Substitutions in a minibinder directed at a DUF4952 domain-containing protein

The binder covered a target surface made largely of loops, where adjacent cysteines and several nonpolar side chains lay among acidic residues, together with neighbouring strands. The target was a DUF4952 domain-containing protein from Pseudomonadota, and the binder was an 89-residue, three-helix minibinder. All structures and changes in binding were computed, and none was measured.

Target sequence: MTLAQLIVATFIALSFSSAGLAAPRDNASAAVHAGSEGGPACGDLLLDLQHKPPHLEFVGCRADVLYGLKALVADYQVEGRYAAAVEGYFIKVAHLPALGFYCCGWDSIGKVGRDGELHEGALSFEVSMGSGETLVNRREDWSRIPLFHVGVTRYLEEP

Starting binder sequence: SEEEEKEILERLKKILKELQKAQEEFSKAVKESQKSGKKDENYKKKKEKFKKAKEKAIKELKKLKPKSEEIKKLVQEIIYLLKRFNRFN

Folding the sequences together gives this model.
């Protein structure tokens, strides 16, 4: 098992940086070019994959460099009162690890250090979910957390 | 070169140690704040220290192309800590 395989399959970069700026959707010319080169253009990747559950809101998609690899990152959010339903959906369709409270919020990373995964043919997309920083540490209190986040990452390079 | 790789390795070890320590301190502050219901000055101080440690780690990771298995293992541990601890802020 190589480090490069673990990086691609297990770890997702900090796509929801504290800067609070979601990447704007690329303009039509950039989106068309990206789509024609091997899969969907940057955009609402879950919609394109037909795996967008109710209540999950698309925030934006951006190109990024994660751990030295070029990637497309689609960001989503969901109100805390609906987060358990969204979690359940991705547990079922993407084998997302159930969120646990790790200092200092809820996150799907789990002990084994991997996220969920969706496929479209040979393409794979990593799925992650979390709350960000919160003092709320009980699942029954998730409605007190304003927003949870879902990230969908498509790496454009292999290590 | 072997000397350049050794310097990278030592920097990454220092980054990992600083990140782990800052995380442990912030985790304690979070537990205290969960008991009191308040995010006091200690909480804010530890949060800022942890934020700076994460930013430093991210900066180093962006400029690396790891080549040795030893460096790759350290990169994996740093990435895991970055993901595990509040990556959605």
């Amino acid at each position: 098992m190589t480090l490069a395989q673990l990086i691609v399959a297990t770890f997702i970069a900090l796509s929801f940086s504290s800067a609070g700026l979601a990447a704007p959707r690329d303009n039509a010319s950039a989106a068309v070019h990206a789509g024609s080169e091997g899969g969907p253009a940057c955009g609402d990747l879950l919609l394109d994959l037909q795996h967008k559950p109710p209540h999950l809101e698309f925030v934006g998609c951006r190109a990024d460099v994660l751990y030295g690899l070029k990637a497309l990152v689609a960001d989503y959010q969901v109100e805390g009162r609906y987060a358990a339903a969204v979690e359940g959906y991705f547990i079922k369709v993407a084998h997302l690890p159930a969120l646990g409270f790790y200092c200092c919020g809820w996150d799907s990373i789990g002990k084994v250090g991997r996220d969920g995964e969706l496929h479209e043919g040979a393409l794979s997309f990593e799925v992650s979910m979390g709350s960000g920083e919160t003092l709320v540490n009980r699942r029954e209190d998730w409605s007190r957390i304003p927003l949870f986040h879902v990230g969908v990452t498509r790496y454009l390079e292999e290590p | 070169s072997e000397e350049e790789e050794k310097e990278i390795l030592e920097r990454l070890k220092k980054i990992l140690k600083e990140l782990q320590k800052a995380q442990e301190e912030f985790s304690k502050a979070v537990k205290e704040s969960q008991k009191s219901g308040k995010k006091d000055e200690n909480y804010k101080k530890k949060k800022e220290k942890f934020k700076k440690a994460k930013e430093k780690a991210i900066k180093e990771l962006k400029k690396l192309k790891p080549k040795s298995e030893e460096i790759k293992k350290l990169v994996q541990e740093i990435i895991y800590l970055l993901k595990r601890f509040n990556r959605f802020n």

Initially, binder helix 1 lay against target Cys103, Cys104 and Leu135, helix 2 reached target Glu133, and helix 3 and the tail paired with target Asp107 and Asp115. Each mutant was compared with the parent sequence, the best binder so far, from which it was made.

The first substitution, Arg87Phe, replaced a tail arginine that formed salt bridges with target Asp107 and Asp115. Predicted engagement of the target waned. The mutant could not be placed reliably, so the loss of charge pairing was only a tentative explanation.

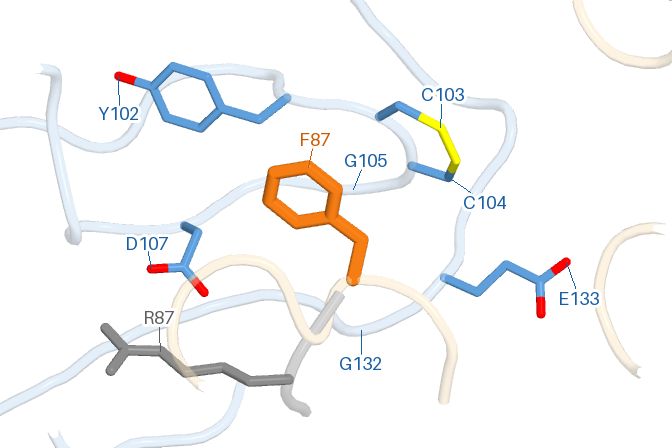
Arg87Phe overlaid on the parent pose near target Cys104, Asp107 and Glu133, with the old side chain gray, the new one orange and target residues blue. These views use one predicted model apiece and draw its polar contacts as dashes; the text goes by what most predictions agree on, which may be fewer bonds.

Val30Thr altered a helix 1 residue that rested on target Cys104. This mutant showed essentially no change in computed affinity and was not retained. Threonine, similar in size to valine, still touched that cysteine, although the binder adopted a different pose.

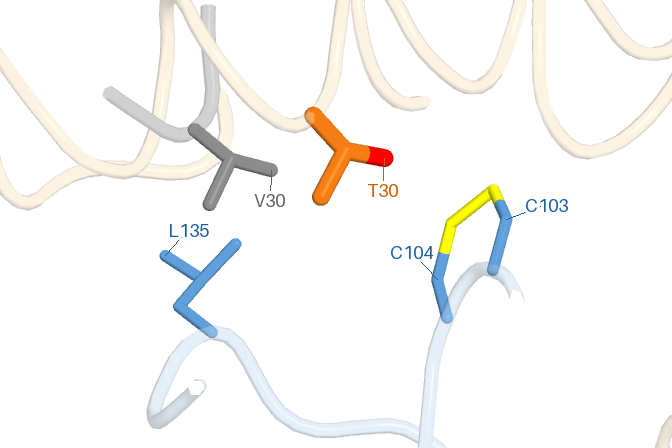
Val30Thr beside target Cys103, Cys104 and Leu135.

Lys63Tyr and Gln76Tyr were introduced together. The loop lysine had no persistent partner, and the helix 3 glutamine touched target Phe11. In the model, this mutant looked like a better binder, and it became the parent sequence. Binder Tyr63 met target Val65, binder Tyr76 met target Val8, and binder Lys39 gained a salt bridge to target Glu133. The rings may have buried more nonpolar surface, but neither could be credited alone.

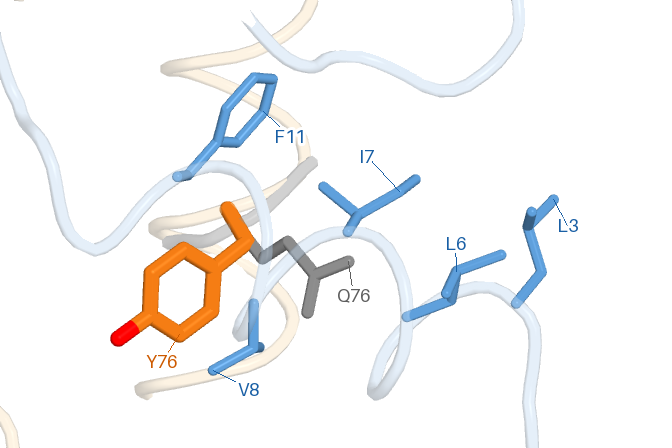
Gln76Tyr beside target Ile7, Val8 and Phe11.

Val30Thr was then repeated in the new parent sequence, where the valine still lay against target Cys104. Owing to this substitution, the modelled complex strengthened greatly, and the threonine was carried forward. It kept the same contact, while target Cys103 gained packing from binder Phe26 and a backbone hydrogen bond with binder Asn86. Given the earlier neutral result, the benefit probably reflected closer seating on the cysteine loop in this particular background.

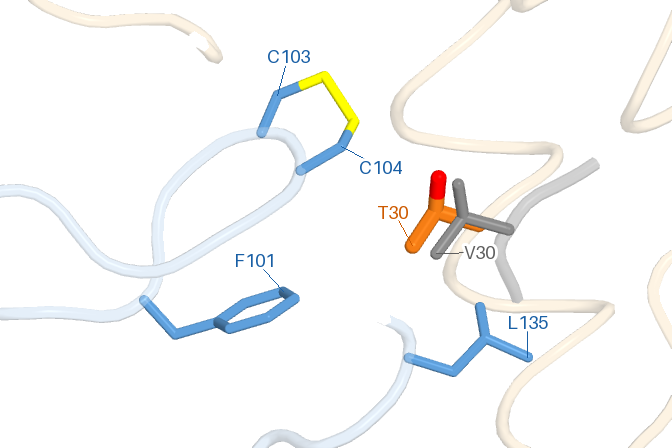
Val30Thr beside target Phe101, Cys103, Cys104 and Leu135.

Lys83Asp reversed the charge of a helix 3 residue that touched target Phe11 and Ile109 and paired with target Asp115 and Glu126. Predicted engagement fell sharply. In a shifted pose, the aspartate hydrogen-bonded to target Thr2, touched target Gln5 and lay near target Asp107, while binder Phe26 and Ser27 left target Cys103. Exchanging salt bridges for repulsion was the likely cause.

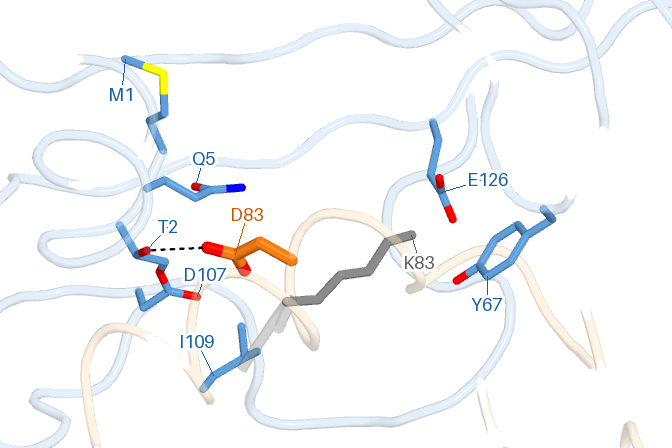
Lys83Asp with target Thr2, Gln5, Asp107, Ile109 and Glu126.

The next mutant combined Gln23Asn and Tyr43Trp. The helix 1 glutamine had contacted target Cys103, and the helix 2 tyrosine had lain against target Glu133 and Leu135, hydrogen-bonding to the former. The result was a large loss in computed affinity. Neither new residue held a lasting contact, and the binder sat differently. The shorter amide may have lacked reach, or the indole may have been too bulky, but their effects were not separated.

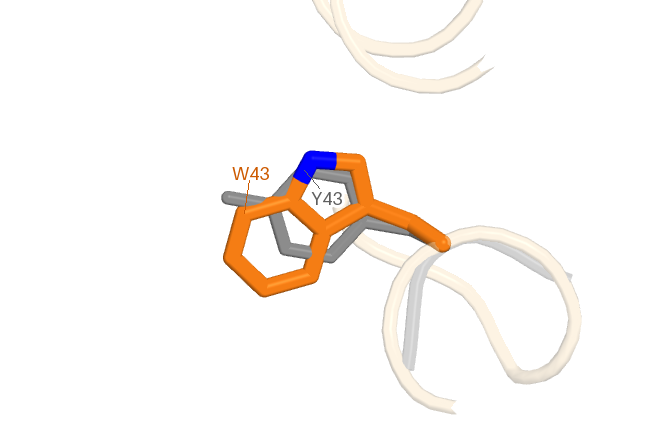
Tyr43Trp with the parent overlaid on the mutant pose and no target residue near enough to draw.

Asn86Asp changed a tail residue that hydrogen-bonded to the backbones of target Cys103 and Glu133. The mutant looked like a far worse binder than the parent sequence in the prediction. The aspartate bonded to target Tyr67 instead, and binder Lys62 lost its hold on target Val65 and Gly68. A carboxylate cannot donate hydrogen bonds as an amide does, which, with repulsion from target Glu133, probably explained the loss.

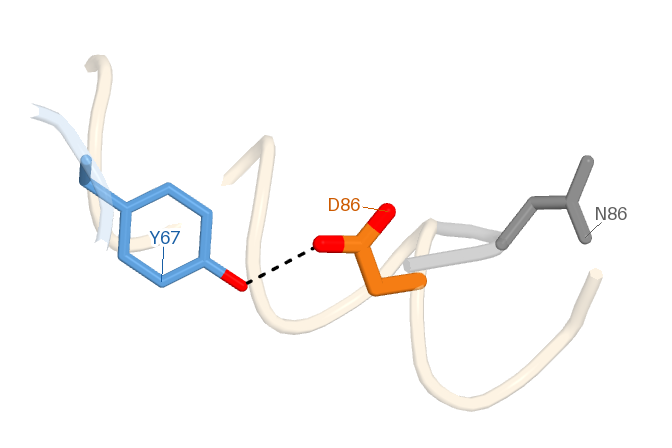
Asn86Asp near target Tyr67, with the parent overlaid on the mutant pose.

Tyr43Phe removed the hydroxyl that bonded to target Glu133. The modelled complex stayed about as strong as before, and the parent sequence was kept. Phenylalanine preserved the packing against target Glu133 and Leu135, suggesting that the fit of the ring mattered more than the hydrogen bond.

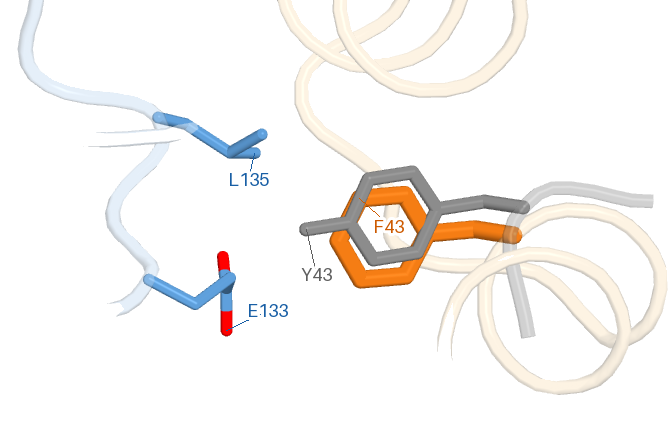
Tyr43Phe beside target Glu133 and Leu135.

Lys73Asn affected a helix 3 position with no regular partner on the target. Predicted engagement persisted almost unchanged, and the substitution was dropped. The asparagine likewise stayed out of the interface, which probably explained the tolerance, although binder Ile79 lost contact with target Phe11.

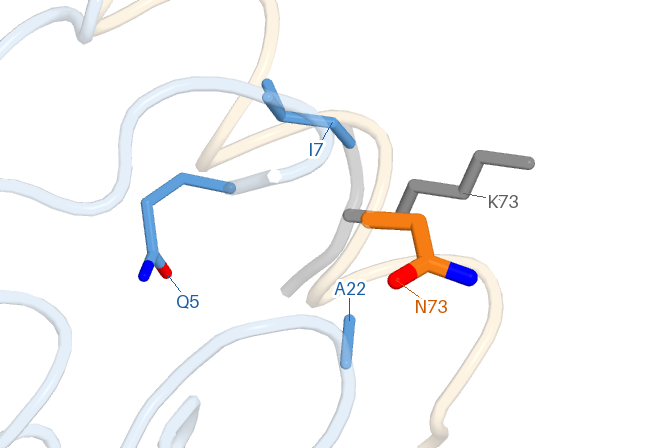
Lys73Asn with target Gln5, Ile7 and Ala22.

Gln34Pro replaced a helix 1 glutamine that hydrogen-bonded to the backbone of target Leu135 and lay against that residue and target Asn137. The calculation returned a large loss in affinity. Proline made no lasting contact, and binder Ser33 also left target Leu135. Proline lacks the side-chain amide and may additionally have distorted the helix.

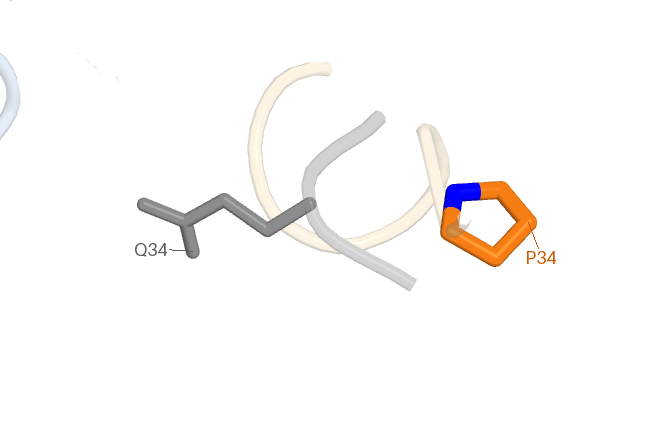
Gln34Pro with the parent overlaid on the mutant pose and no target residue within drawing range.

Leu82Arg placed a charge on helix 3 where leucine had only grazed target Tyr67. In the model, the mutant looked like a worse binder than the parent sequence. Arginine found no stable partner, and the binder shifted, separating its Phe26 from target Cys103 and its Tyr43 from target Glu133. The leucine's marginal contact hardly explained this, but it may have helped hold the binder's helices in place.

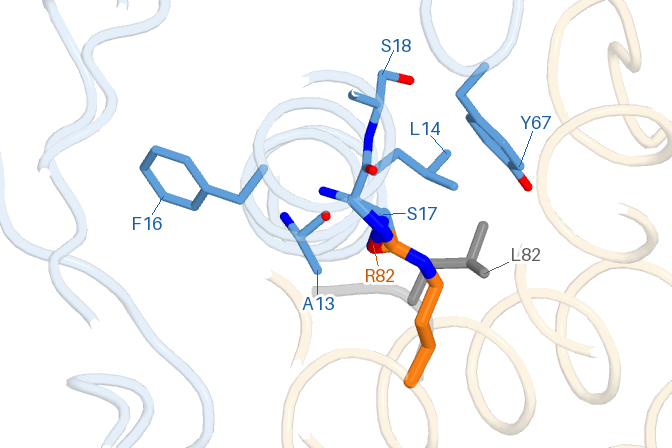
Leu82Arg with target Leu14, Phe16 and Tyr67.

Gln23Arg put a longer, charged side chain where glutamine had rested on target Cys103. As a result, the modelled complex weakened greatly. In a different pose, arginine touched target Leu14 and Ser15 and hydrogen-bonded to their backbones. These contacts apparently did not compensate for its departure from the cysteine loop.

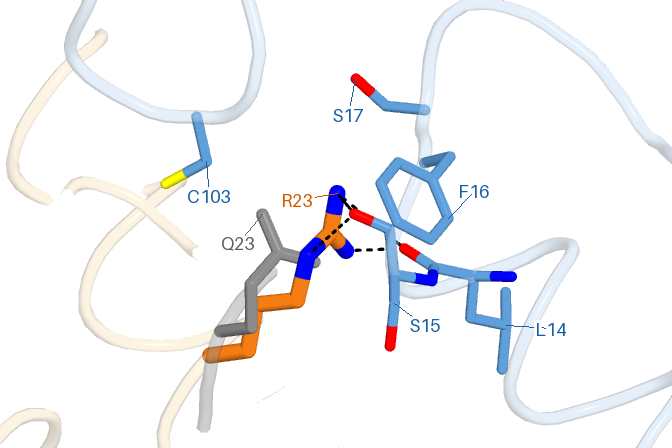
Gln23Arg with target Leu14, Ser15 and Cys103, the parent overlaid on the mutant pose.

Lys73Glu and Phe88Met were made together. The lysine lacked a regular partner, whereas the tail phenylalanine covered target strand residues Ser128, Met129, Gly130 and His149. Predicted engagement remained about the same, and neither substitution was kept. Glutamate stayed clear of the target, while methionine settled on target Cys104, Gly132 and Glu133. New contacts from binder Tyr80 to target Ile109 and Gly110 may have offset the lost strand packing.

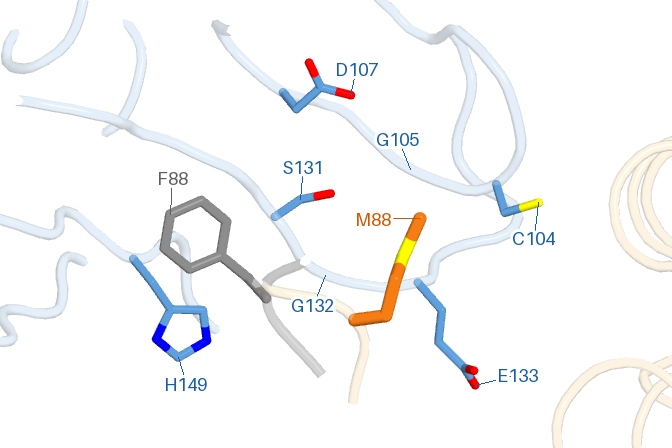
Phe88Met with target Cys104, Gly132, Glu133 and His149.

Arg84Glu reversed the charge of a helix 3 residue lying against target Tyr102 and Ile109. Computed affinity dropped steeply. Glutamate held no persistent contact, and in the shifted pose binder Lys39 and Tyr43 released target Glu133. The shorter, negative side chain probably packed less well and suited this acidic surface poorly.

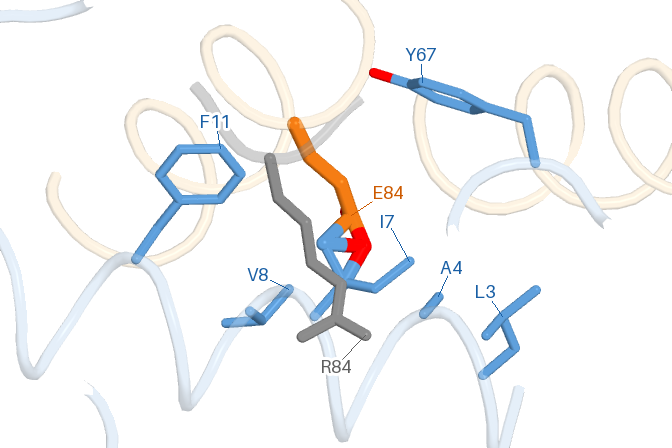
Arg84Glu with target Ile7, Val8, Phe11 and Tyr67, the parent overlaid on the mutant pose.

Gln34Asn shortened by one methylene the side chain that reached the backbone of target Leu135 and touched target Asn137. The mutant was predicted to be a far worse binder than the parent sequence. Asparagine still touched the leucine but lost the hydrogen bond and the other contact, suggesting that the amide needed glutamine's reach.

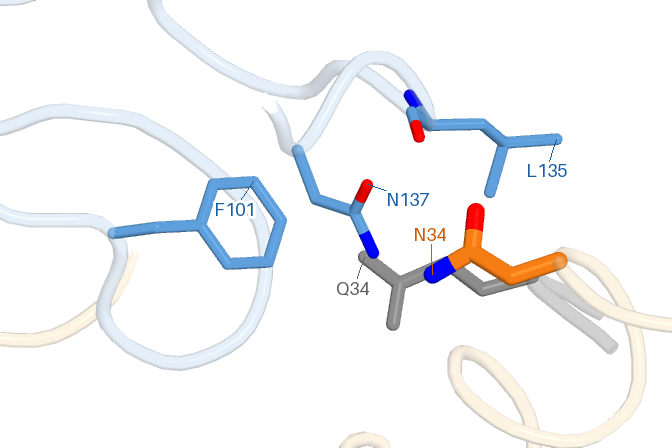
Gln34Asn beside target Phe101, Leu135 and Asn137.

Thr30Trp enlarged the residue resting on target Cys104. Owing to this substitution, the modelled complex weakened. Tryptophan touched target Phe101, Cys103, Cys104, Leu135 and Asn137 and hydrogen-bonded to the backbone of target Thr134, but the binder sat differently. Despite its wider contacts, the indole probably prevented the close seating that a small residue allowed.

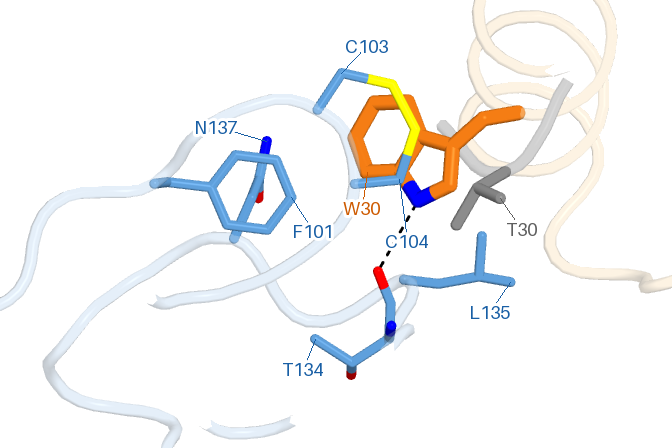
Thr30Trp with target Phe101, Cys104, Thr134 and Leu135, the parent overlaid on the mutant pose.

Arg87Phe was tried again, now alongside binder Thr30, Tyr63 and Tyr76, with the arginine still paired to target Asp107 and Asp115. Predicted engagement intensified, and the mutant became the parent sequence. In a shifted pose, the new ring covered target Ser128 to Gly130 and His149 to Gly151, while binder Phe88 moved onto target Cys104 and Gly132. The strand glycines probably left room for a flat ring. The earlier substitutions may have anchored the binder enough for its tail to give up the salt bridges, which would account for the opposite result in the starting sequence.

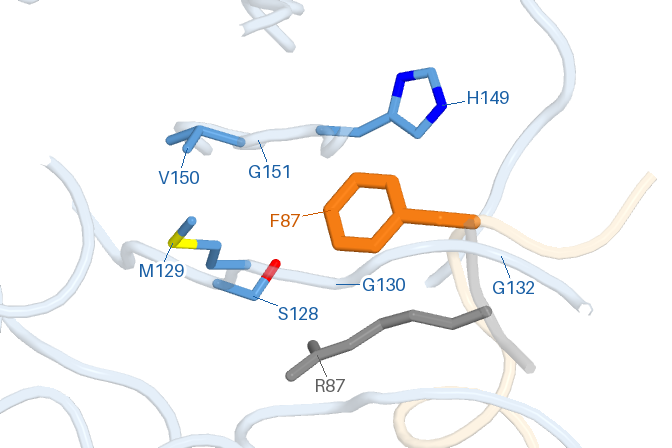
Arg87Phe with target Ser128, Gly130, His149 and Gly151, the parent overlaid on the mutant pose.

Gln34Arg replaced the glutamine that still bonded to the backbone of target Leu135 and touched target Asn137. The mutant showed a large loss in computed affinity. Arginine paired with target Glu157 instead, and binder Ser33 and Tyr43 left target Leu135 as the pose shifted. The new salt bridge apparently could not replace the hold on that loop.

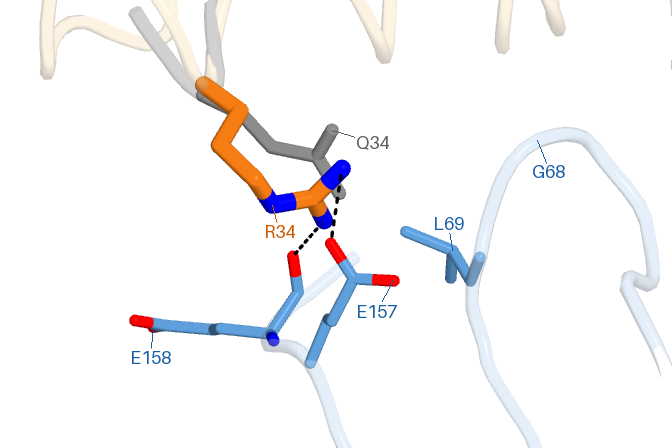
Gln34Arg with target Gly68, Leu69, Glu157 and Glu158, the parent overlaid on the mutant pose.

The best design overall carried Val30Thr, Lys63Tyr, Gln76Tyr and Arg87Phe. It was predicted to bind far better than the starting binder, and its interface was modelled with confidence.

Final binder sequence: SEEEEKEILERLKKILKELQKAQEEFSKATKESQKSGKKDENYKKKKEKFKKAKEKAIKELKYLKPKSEEIKKLVYEIIYLLKRFNFFN

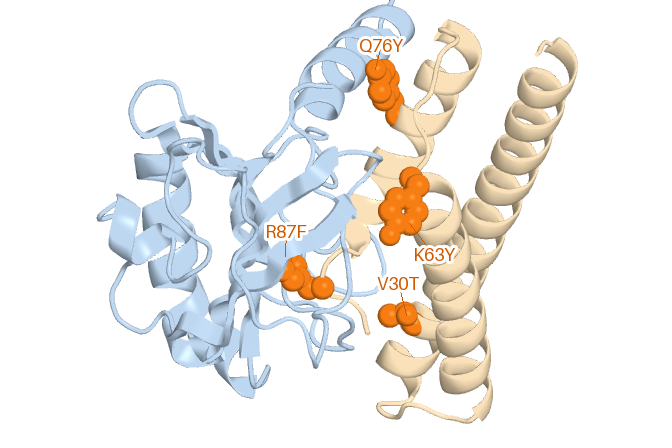
The final complex, with the target pale blue, the binder pale orange and the substituted side chains as orange spheres.

The predictions favored a binder seated closely on target Cys103, Cys104 and Leu135. On the binder, this meant glutamine at 23, a small residue at 30, preferably threonine, glutamine at 34 to reach the target backbone, and tyrosine or phenylalanine at 43. They also favored binder Lys83 opposite target Asp115, binder Arg84 against target Ile109 and a neutral amide at binder position 86. Binder Tyr63 and Tyr76 helped as a pair, and binder Phe87 suited the glycine-containing strands only once the earlier substitutions were present. Binder position 73 was tolerant. The predictions disfavored acidic residues at binder positions 83, 84 and 86, arginine at 23 or 82, tryptophan at 30 and possibly 43, and every replacement tried at 34.